# Designing a Nanobody Against a Pseudomonas MarR Family Regulator

The target is a MarR family transcriptional regulator from Pseudomonas, and the binder is a nanobody. Residues are counted sequentially along each chain as shown, not by an antibody numbering scheme.

Target sequence: MAKSSGTQPKLSKVQANVMLWLSQGWDAHVPHGSVVEINGKHICNTATLHALEKAGLVAKEQSGLWTSTPEGKKLSPSYQEMDRE

Starting nanobody: QVKLQQSGGGLVQPGGSLRLSCAASESFEDTLMQGWYRQAPGNQRELVATILLFPDDLYADSVKGRFTISRDNAKNTVYLQMNNLEPGDTAVYYCNLFDISGGGDSADYWGQGTQVTVSS

In silico complex, binder last:
Amino acid sequence: MAKSSGTQPKLSKVQANVMLWLSQGWDAHVPHGSVVEINGKHICNTATLHALEKAGLVAKEQSGLWTSTPEGKKLSPSYQEMDRE
Amino acid sequence: QVKLQQSGGGLVQPGGSLRLSCAASESFEDTLMQGWYRQAPGNQRELVATILLFPDDLYADSVKGRFTISRDNAKNTVYLQMNNLEPGDTAVYYCNLFDISGGGDSADYWGQGTQVTVSS
């Protein structure tokens, strides 16, 4: 069983869902206020993004979009064309 | 260990509907993410839909407005309702329960896959 290096806080279901989609290559943005959107849906508030950023799992790009860091990308399900655990 | 058994796929004409089911062998914790993926020939597996408690479930752009993910906790079953199917929806569909709360371990549960074929 491989583990992430360093300390990782437990994620809420909302946080986990954000990380799942970002790890798949989607972006999050803040159109205004504290609203965070992925694919046109209000997914969470900015407090969620900031908590994930503090945990080293997401980062804000120059474009203003939020994406997964390399550490955050480790939080996606493993899968192959073949059998899975 | 949770085992996932899928059903509900098949051959359907464009514009048709199918409901995929994914029954878990036992109840599972709320921290497990419930989602559906699909894999068309020659492509990588892609995330299609995930369940959120608030404000709404999330969907890939290509299926938004046509697919609905849901869960029946009493039956430990996750569903994918697929309406207005198009030939581009042809793929093997997989349900997944993923434990992200444990800090990045990729241990998760996958269904066996269900073929959906949309053709005239």

Every structure and every outcome described here is a model's prediction; nothing has been measured in a laboratory.

## The glycine-rich stretch of CDR3

What happens when the binder's CDR3 takes Gly104Thr + Ser106Ala, one small residue gaining a branched polar side chain and the other losing its hydroxyl?

Result: computed binding stays about level, so the starting design remains the running best. Neither original residue holds a steady contact with the target, and the variant's placement is too uncertain to read new ones. With little contact to lose, a small effect is unsurprising.

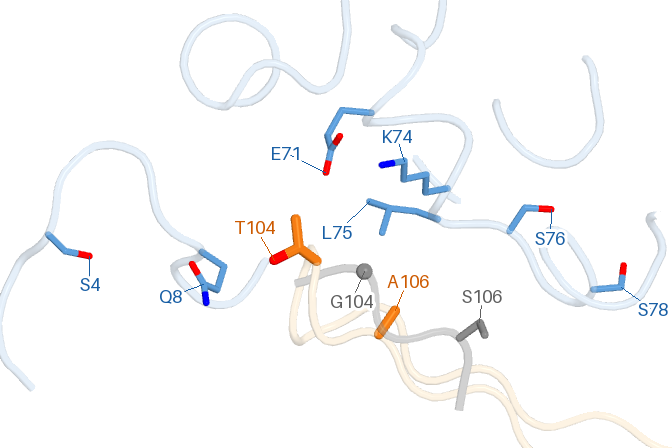
Gly104Thr + Ser106Ala near the target's Gln8, Lys74 and Leu75, with the old side chains in gray, the new ones in orange and the target's residues in blue. Throughout, dashed lines are the polar contacts of just the one model drawn; only those that persist from model to model count as bonds in the text.

## CDR1 and CDR2 beside Lys13

Can Met33Ile in CDR1 + Leu53Asp in CDR2 change how the binder meets the target's Lys13?

Result: computed binding goes up, and both mutations carry forward into the running best. Met33 lies against the target's Lys13, Ala16 and Asn17; Ile33 keeps the last two and reaches Leu20 instead of the lysine. Leu53 also rests on Lys13, where Asp53 now forms a salt bridge. A likely reason is that an acid suits a lysine better than a greasy side chain does, though the two mutations are not tested apart.

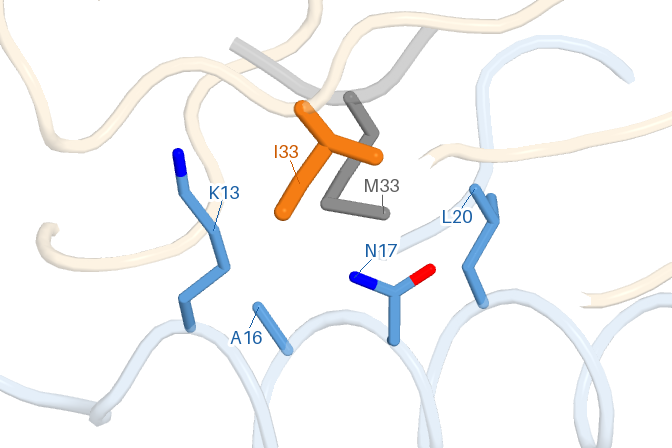
Met33Ile beside the target's Lys13, Ala16, Asn17 and Leu20.

## CDR3 at positions 100 and 101

Would larger aromatic side chains serve CDR3 better, as in Ile100Phe + Ser101Tyr?

Result: computed binding goes down, and the running best is unchanged. Ile100 sits against the target's Leu11, Ala16 and Leu75, while Ser101 only brushes Pro9, Lys10 and Leu11. The variant gives no trustworthy placement for either aromatic ring. The added bulk may be hard to fit here, but the pair cannot show which residue is responsible.

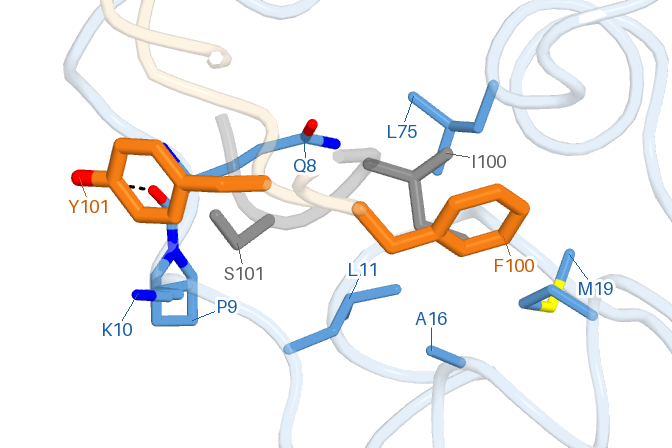
Ile100Phe + Ser101Tyr near the target's Leu11, Ala16 and Leu75.

## Position 58 in CDR2

How much does one carbon matter in Leu58Val, a mutation made alone?

Result: computed binding goes down, and Leu58 stays. In the running best, this leucine nestles against the target's Trp21, Lys41 and Ile43. Valine is also greasy but shorter, so it probably fills the space less well; its modelled position is too unsure to confirm that.

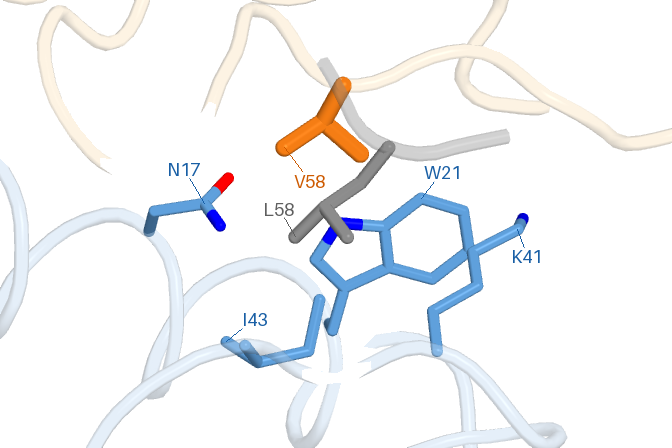
Leu58Val beside the target's Trp21, Lys41 and Ile43.

What if the same leucine keeps roughly its size but turns polar, as in Leu58Asn?

Result: computed binding falls sharply, and the running best stands. The leucine's contacts with the target's Trp21, Lys41 and Ile43 have no reliable replacement in the model. Asparagine's polar amide is probably a poor match for the greasy parts of that surface.

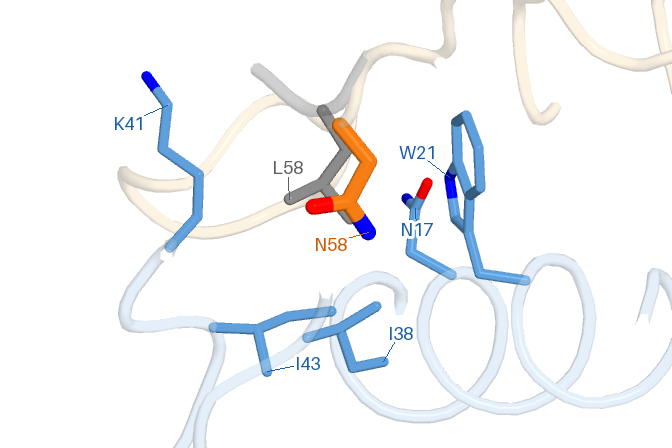
Leu58Asn, laid onto the earlier design's pose, near the target's Trp21, Lys41 and Ile43.

## The CDR3 glycines again

Does Gly102Thr, a single mutation, give CDR3 a useful new foothold?

Result: computed binding hardly moves, and Gly102 is kept. The glycine grazes the target's Lys10, whereas Thr102 settles against Pro9. The new contact seems to be worth little, perhaps because a small side chain offers only a small surface.

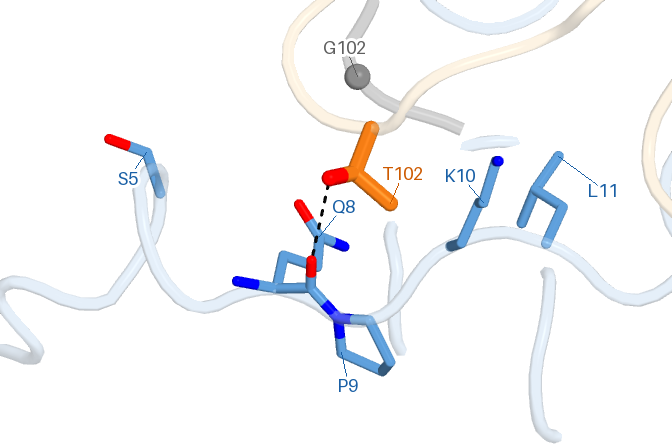
Gly102Thr near the target's Pro9 and Lys10.

## CDR2 facing Lys41

Could a pair of tyrosines, Asp56Tyr + Leu58Tyr, take over this part of CDR2?

Result: computed binding drops steeply, and neither mutation is adopted. Asp56 forms a salt bridge with the target's Lys41, and Leu58 lies against Trp21, Lys41 and Ile43. No dependable pose emerges for the tyrosines. The change gives up a negative charge facing a lysine and swaps a compact greasy side chain for a bulkier one; either could contribute.

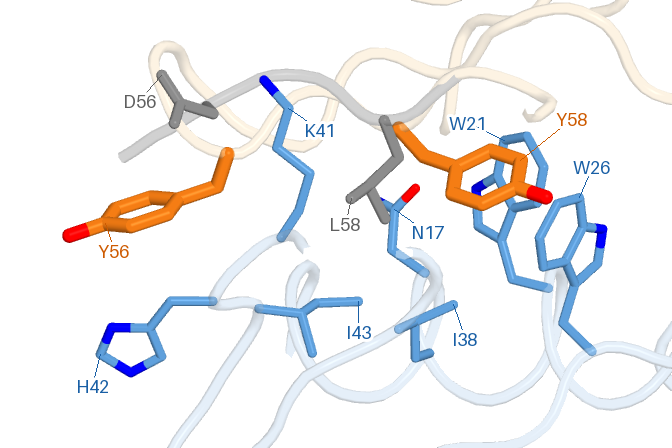
Asp56Tyr + Leu58Tyr, laid onto the earlier design's pose, near the target's Trp21, Lys41 and Ile43.

## CDR3 from position 96 to 107

What does a more polar set of changes do in CDR3: Ile100Tyr + Ser101Asn + Ala107Arg?

Result: computed binding goes up, and all three mutations join the running best. Tyr100 keeps the target's Leu11 and Ala16, trades Leu75 for Ser12 and Lys13, and so covers a mixed surface. Asn101 touches Lys10 and Leu11 and its side chain hydrogen-bonds to Leu11's backbone, where Ser101 made only glancing contact. Arg107 just skims Gln8, Lys74 and Leu75. The binder also shifts, with Leu47 giving up Leu20 and Trp21. Tyrosine's ring and hydroxyl plausibly suit the mixed surface, but the gain belongs to the trio.

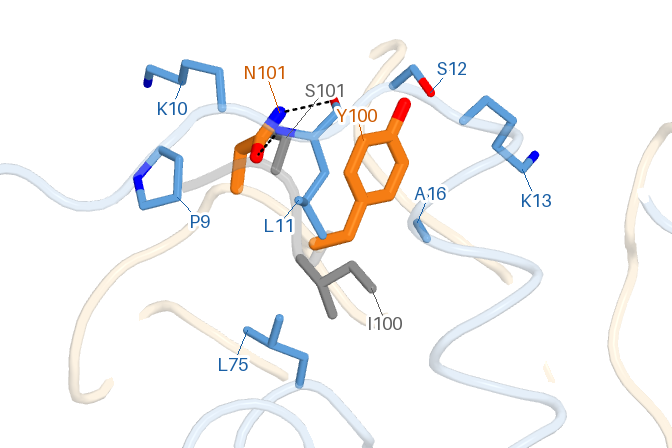
Ile100Tyr + Ser101Asn near the target's Lys10, Leu11, Ser12 and Lys13.

Can the new arginine be reversed in charge, with a longer polar neighbor nearby, in Gly102Gln + Arg107Asp?

Result: computed binding falls sharply, so Gly102 and Arg107 remain. Position 102 has no steady contact before or after, and Asp107 loses the arginine's light touches on the target's Gln8, Lys74 and Leu75. Elsewhere, the binder's Asn96 comes away from Pro77. These modest losses don't fully explain so large a drop, and the pair leaves the cause open.

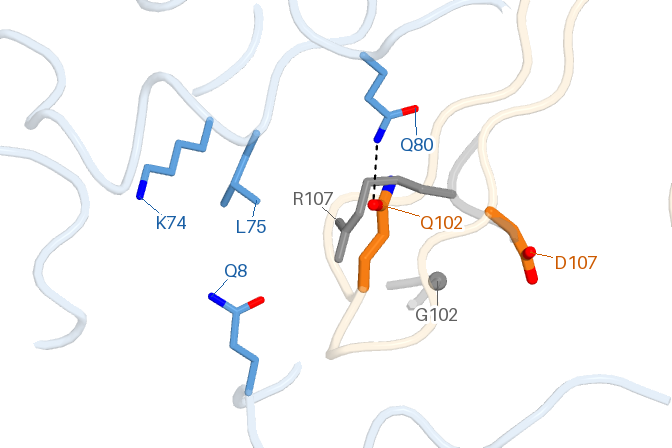
Arg107Asp + Gly102Gln near the target's Gln8, Lys74 and Leu75.

How does CDR3 respond to Phe98Pro + Gly102Ala?

Result: computed binding drops a long way, and the running best holds. Phe98 rests on the target's Leu75, Ser76 and Pro77, while Gly102 has no steady contact. Neither replacement can be placed with confidence. Losing the broad phenylalanine ring is the likelier problem, though this pair does not isolate it.

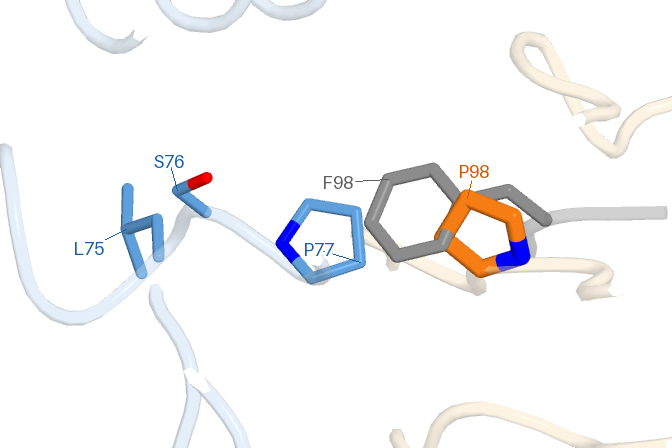
Phe98Pro beside the target's Leu75, Ser76 and Pro77.

Could a larger ring at one position make up for a smaller side chain at another, as in Phe98Thr + Tyr100Trp?

Result: computed binding falls sharply, and neither mutation is kept. Thr98 retains only the target's Pro77. Trp100 spreads widely, reaching Leu11, Ala16, Met19, Leu20, Leu75, Ser76 and Pro77, but gives up Ser12 and Lys13, and the whole pose moves. Broad contact evidently isn't enough by itself; the loss of phenylalanine's ring may weigh more.

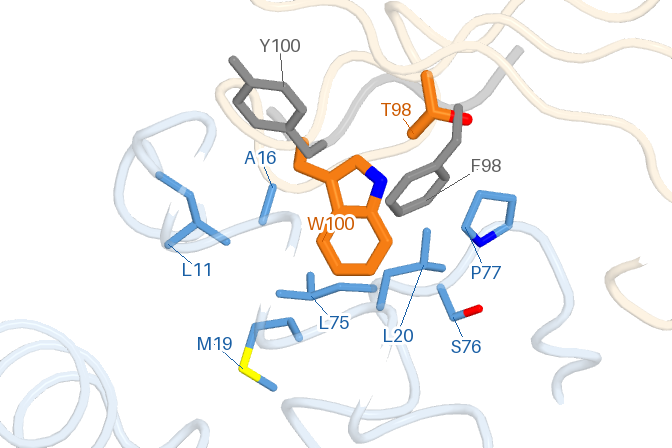
Tyr100Trp + Phe98Thr near the target's Leu11, Ala16, Leu20 and Pro77.

## CDR2 at positions 50 and 52

Does CDR2 tolerate Thr50Gly + Leu52Asp, which removes one side chain and charges another?

Result: computed binding drops steeply, and both original residues stay. Thr50 lies against the target's Leu20, while Gly50 merely grazes Trp21. Leu52 packs against Asn17 and Trp21; Asp52 hydrogen-bonds to both, yet that doesn't rescue the variant. The pose shifts too, and Asp56 exchanges its salt bridge with Lys41 for a backbone hydrogen bond. Loss of greasy surface is a reasonable suspect, shared between two mutations.

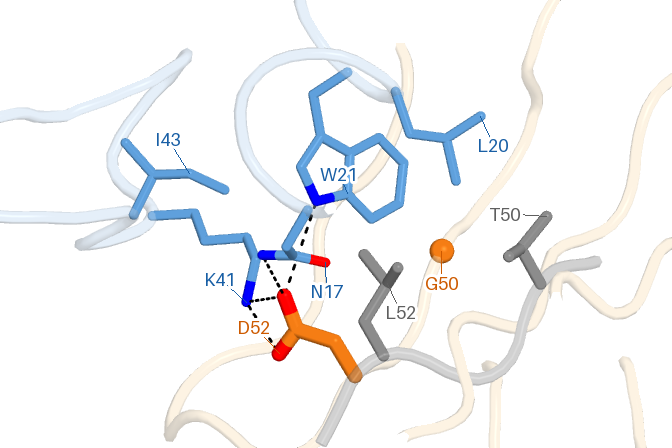
Leu52Asp + Thr50Gly near the target's Asn17, Leu20 and Trp21.

## CDR1 and CDR2 at positions 32 and 57

What do Leu32Trp in CDR1 + Asp57Thr in CDR2 do, given that neither original residue has a steady contact?

Result: computed binding goes up, and both mutations enter the running best. Trp32 hydrogen-bonds to the target's Lys13 and Thr57 to Lys41, but each does so through its backbone, not its new side chain. As the pose shifts, Leu47 regains Leu20 and Trp21, while Asp56 loses its salt bridge with Lys41 and Leu52 leaves Trp21. The recovered greasy contacts may outweigh those losses; the pair doesn't show which mutation matters.

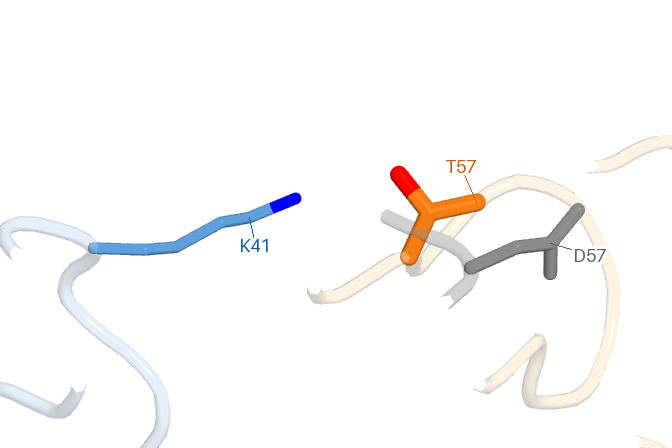
Asp57Thr beside the target's Lys41.

## CDR1 and CDR3 together

Can two greasy side chains be trimmed at once, with Ile33Ser + Phe98Ala?

Result: computed binding falls sharply, leaving the running best in place. Ile33 touches the target's Lys13, Ala16, Asn17 and Leu20, and Phe98 covers Leu20 and Pro77. The smaller replacements have no reliable modelled position. Lost greasy surface is the simplest explanation, with the blame undivided.

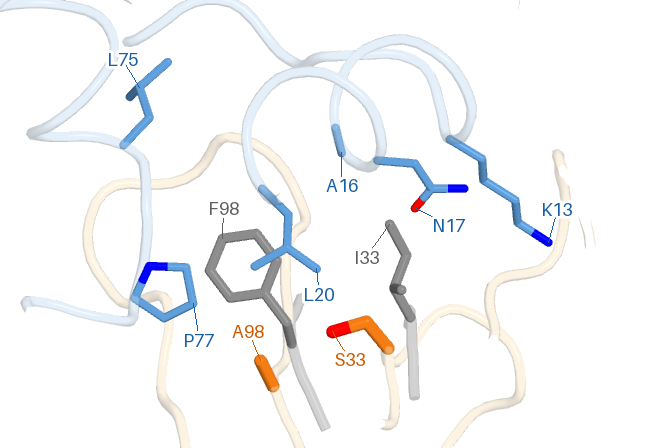
Ile33Ser + Phe98Ala near the target's Ala16, Asn17, Leu20 and Pro77.

What follows from Asn96Asp + Asn101Phe in CDR3?

Result: computed binding drops steeply, and both asparagines remain. Asp96 barely reaches the target's Pro77, which Asn96 holds more firmly. Phe101 still rests on Lys10, just as Asn101 does. Farther away, Tyr37 loses Pro77, Leu58 loses Ile43 and Ala60 loses Trp21. An added charge beside a proline may be unfavorable, but the wider losses can't be assigned to either mutation.

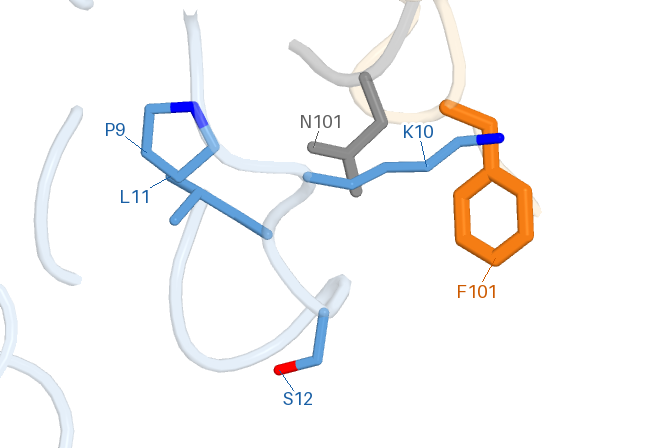
Asn101Phe beside the target's Lys10 and Leu11.

Do three contact positions accept new chemistry together in Ile33Ala + Asp53Tyr + Tyr100Gln?

Result: computed binding falls sharply, and none of the three is adopted. Ile33 has its greasy contacts around Ala16 and Leu20, Asp53 its salt bridge with the target's Lys13, and Tyr100 its hold on Leu11 and Ala16. None of the replacements settles reliably. The variant sacrifices greasy surface, a charge pairing and an aromatic ring, so no single loss can be singled out.

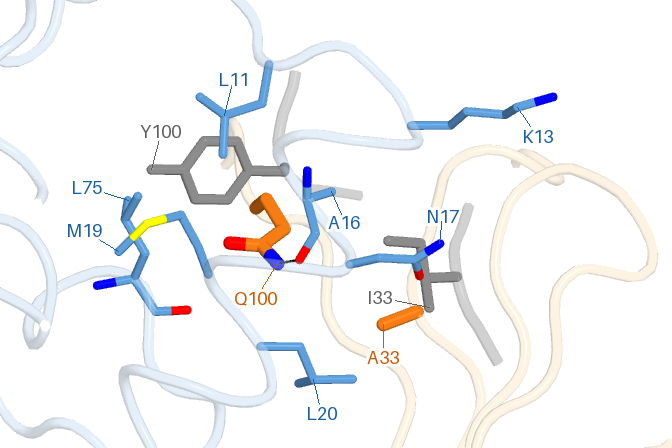
Tyr100Gln + Ile33Ala near the target's Leu11, Ala16, Asn17 and Leu20.

## The CDR1 edge at position 29

Does Glu29Ser, a lone mutation that removes a negative charge, matter away from the contact surface?

Result: computed binding goes up, and Ser29 is carried forward. Neither side chain has a steady contact with the target, so the contacts do not explain the gain.

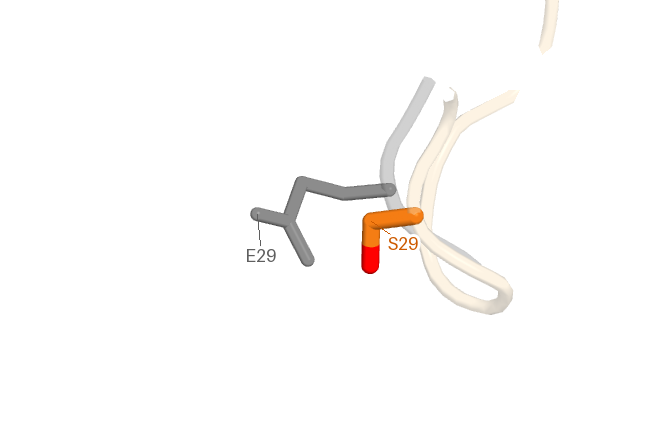
Glu29Ser in CDR1, with no target residue close enough to draw.

## The finished interface

This last variant is the overall best, with computed binding far above the starting design's and a confidently predicted interface.

Final nanobody: QVKLQQSGGGLVQPGGSLRLSCAASESFSDTWIQGWYRQAPGNQRELVATILDFPDTLYADSVKGRFTISRDNAKNTVYLQMNNLEPGDTAVYYCNLFDYNGGGDSRDYWGQGTQVTVSS

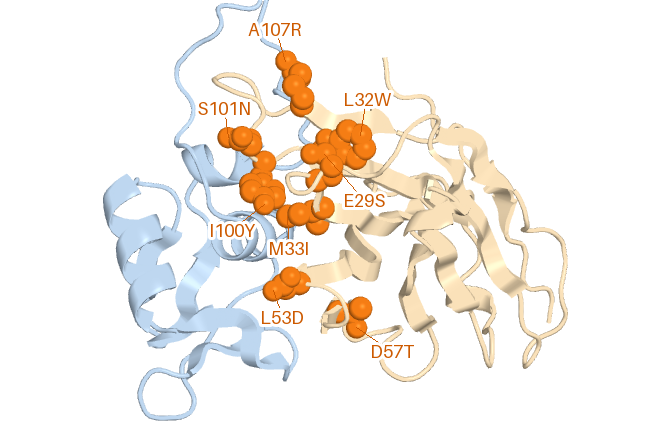
The whole final complex, with the target in pale blue, the binder in pale orange and the side chains that differ from the start as orange spheres.

## What this target wants from a binder

The predictions favor greasy side chains against the target's Ala16, Leu20, Trp21 and Ile43. Leu58 is the clearest case: valine and asparagine each lower computed binding on their own, and tyrosine does so in a pair. Ile33 and Leu52 also look worth keeping, though their polar or smaller replacements were tried only in combinations.

In CDR3, Phe98 covers Leu20 and Pro77, and every variant replacing it falls sharply, always with a second mutation present. Position 100 favors tyrosine, which spans Leu11, Ser12, Lys13 and Ala16; phenylalanine, tryptophan and glutamine all appear in weaker variants, again never alone. Asn96, against Pro77, is best left uncharged on similarly shared evidence.

Near the target's lysines, acids are sensible but not sufficient. Asp53 arrives with a gain and a salt bridge to Lys13, yet that bridge is not among the final design's listed contacts. Asp56 can lose its bridge to Lys41 while computed binding still rises.

The glycine-rich stretch offers less leverage: Gly102Thr alone changes almost nothing. What to avoid is polar or undersized replacements at the greasy core, and the assumption that more contact means better binding. Glu29Ser adds a last caution, since a predicted gain can come from a position that touches nothing.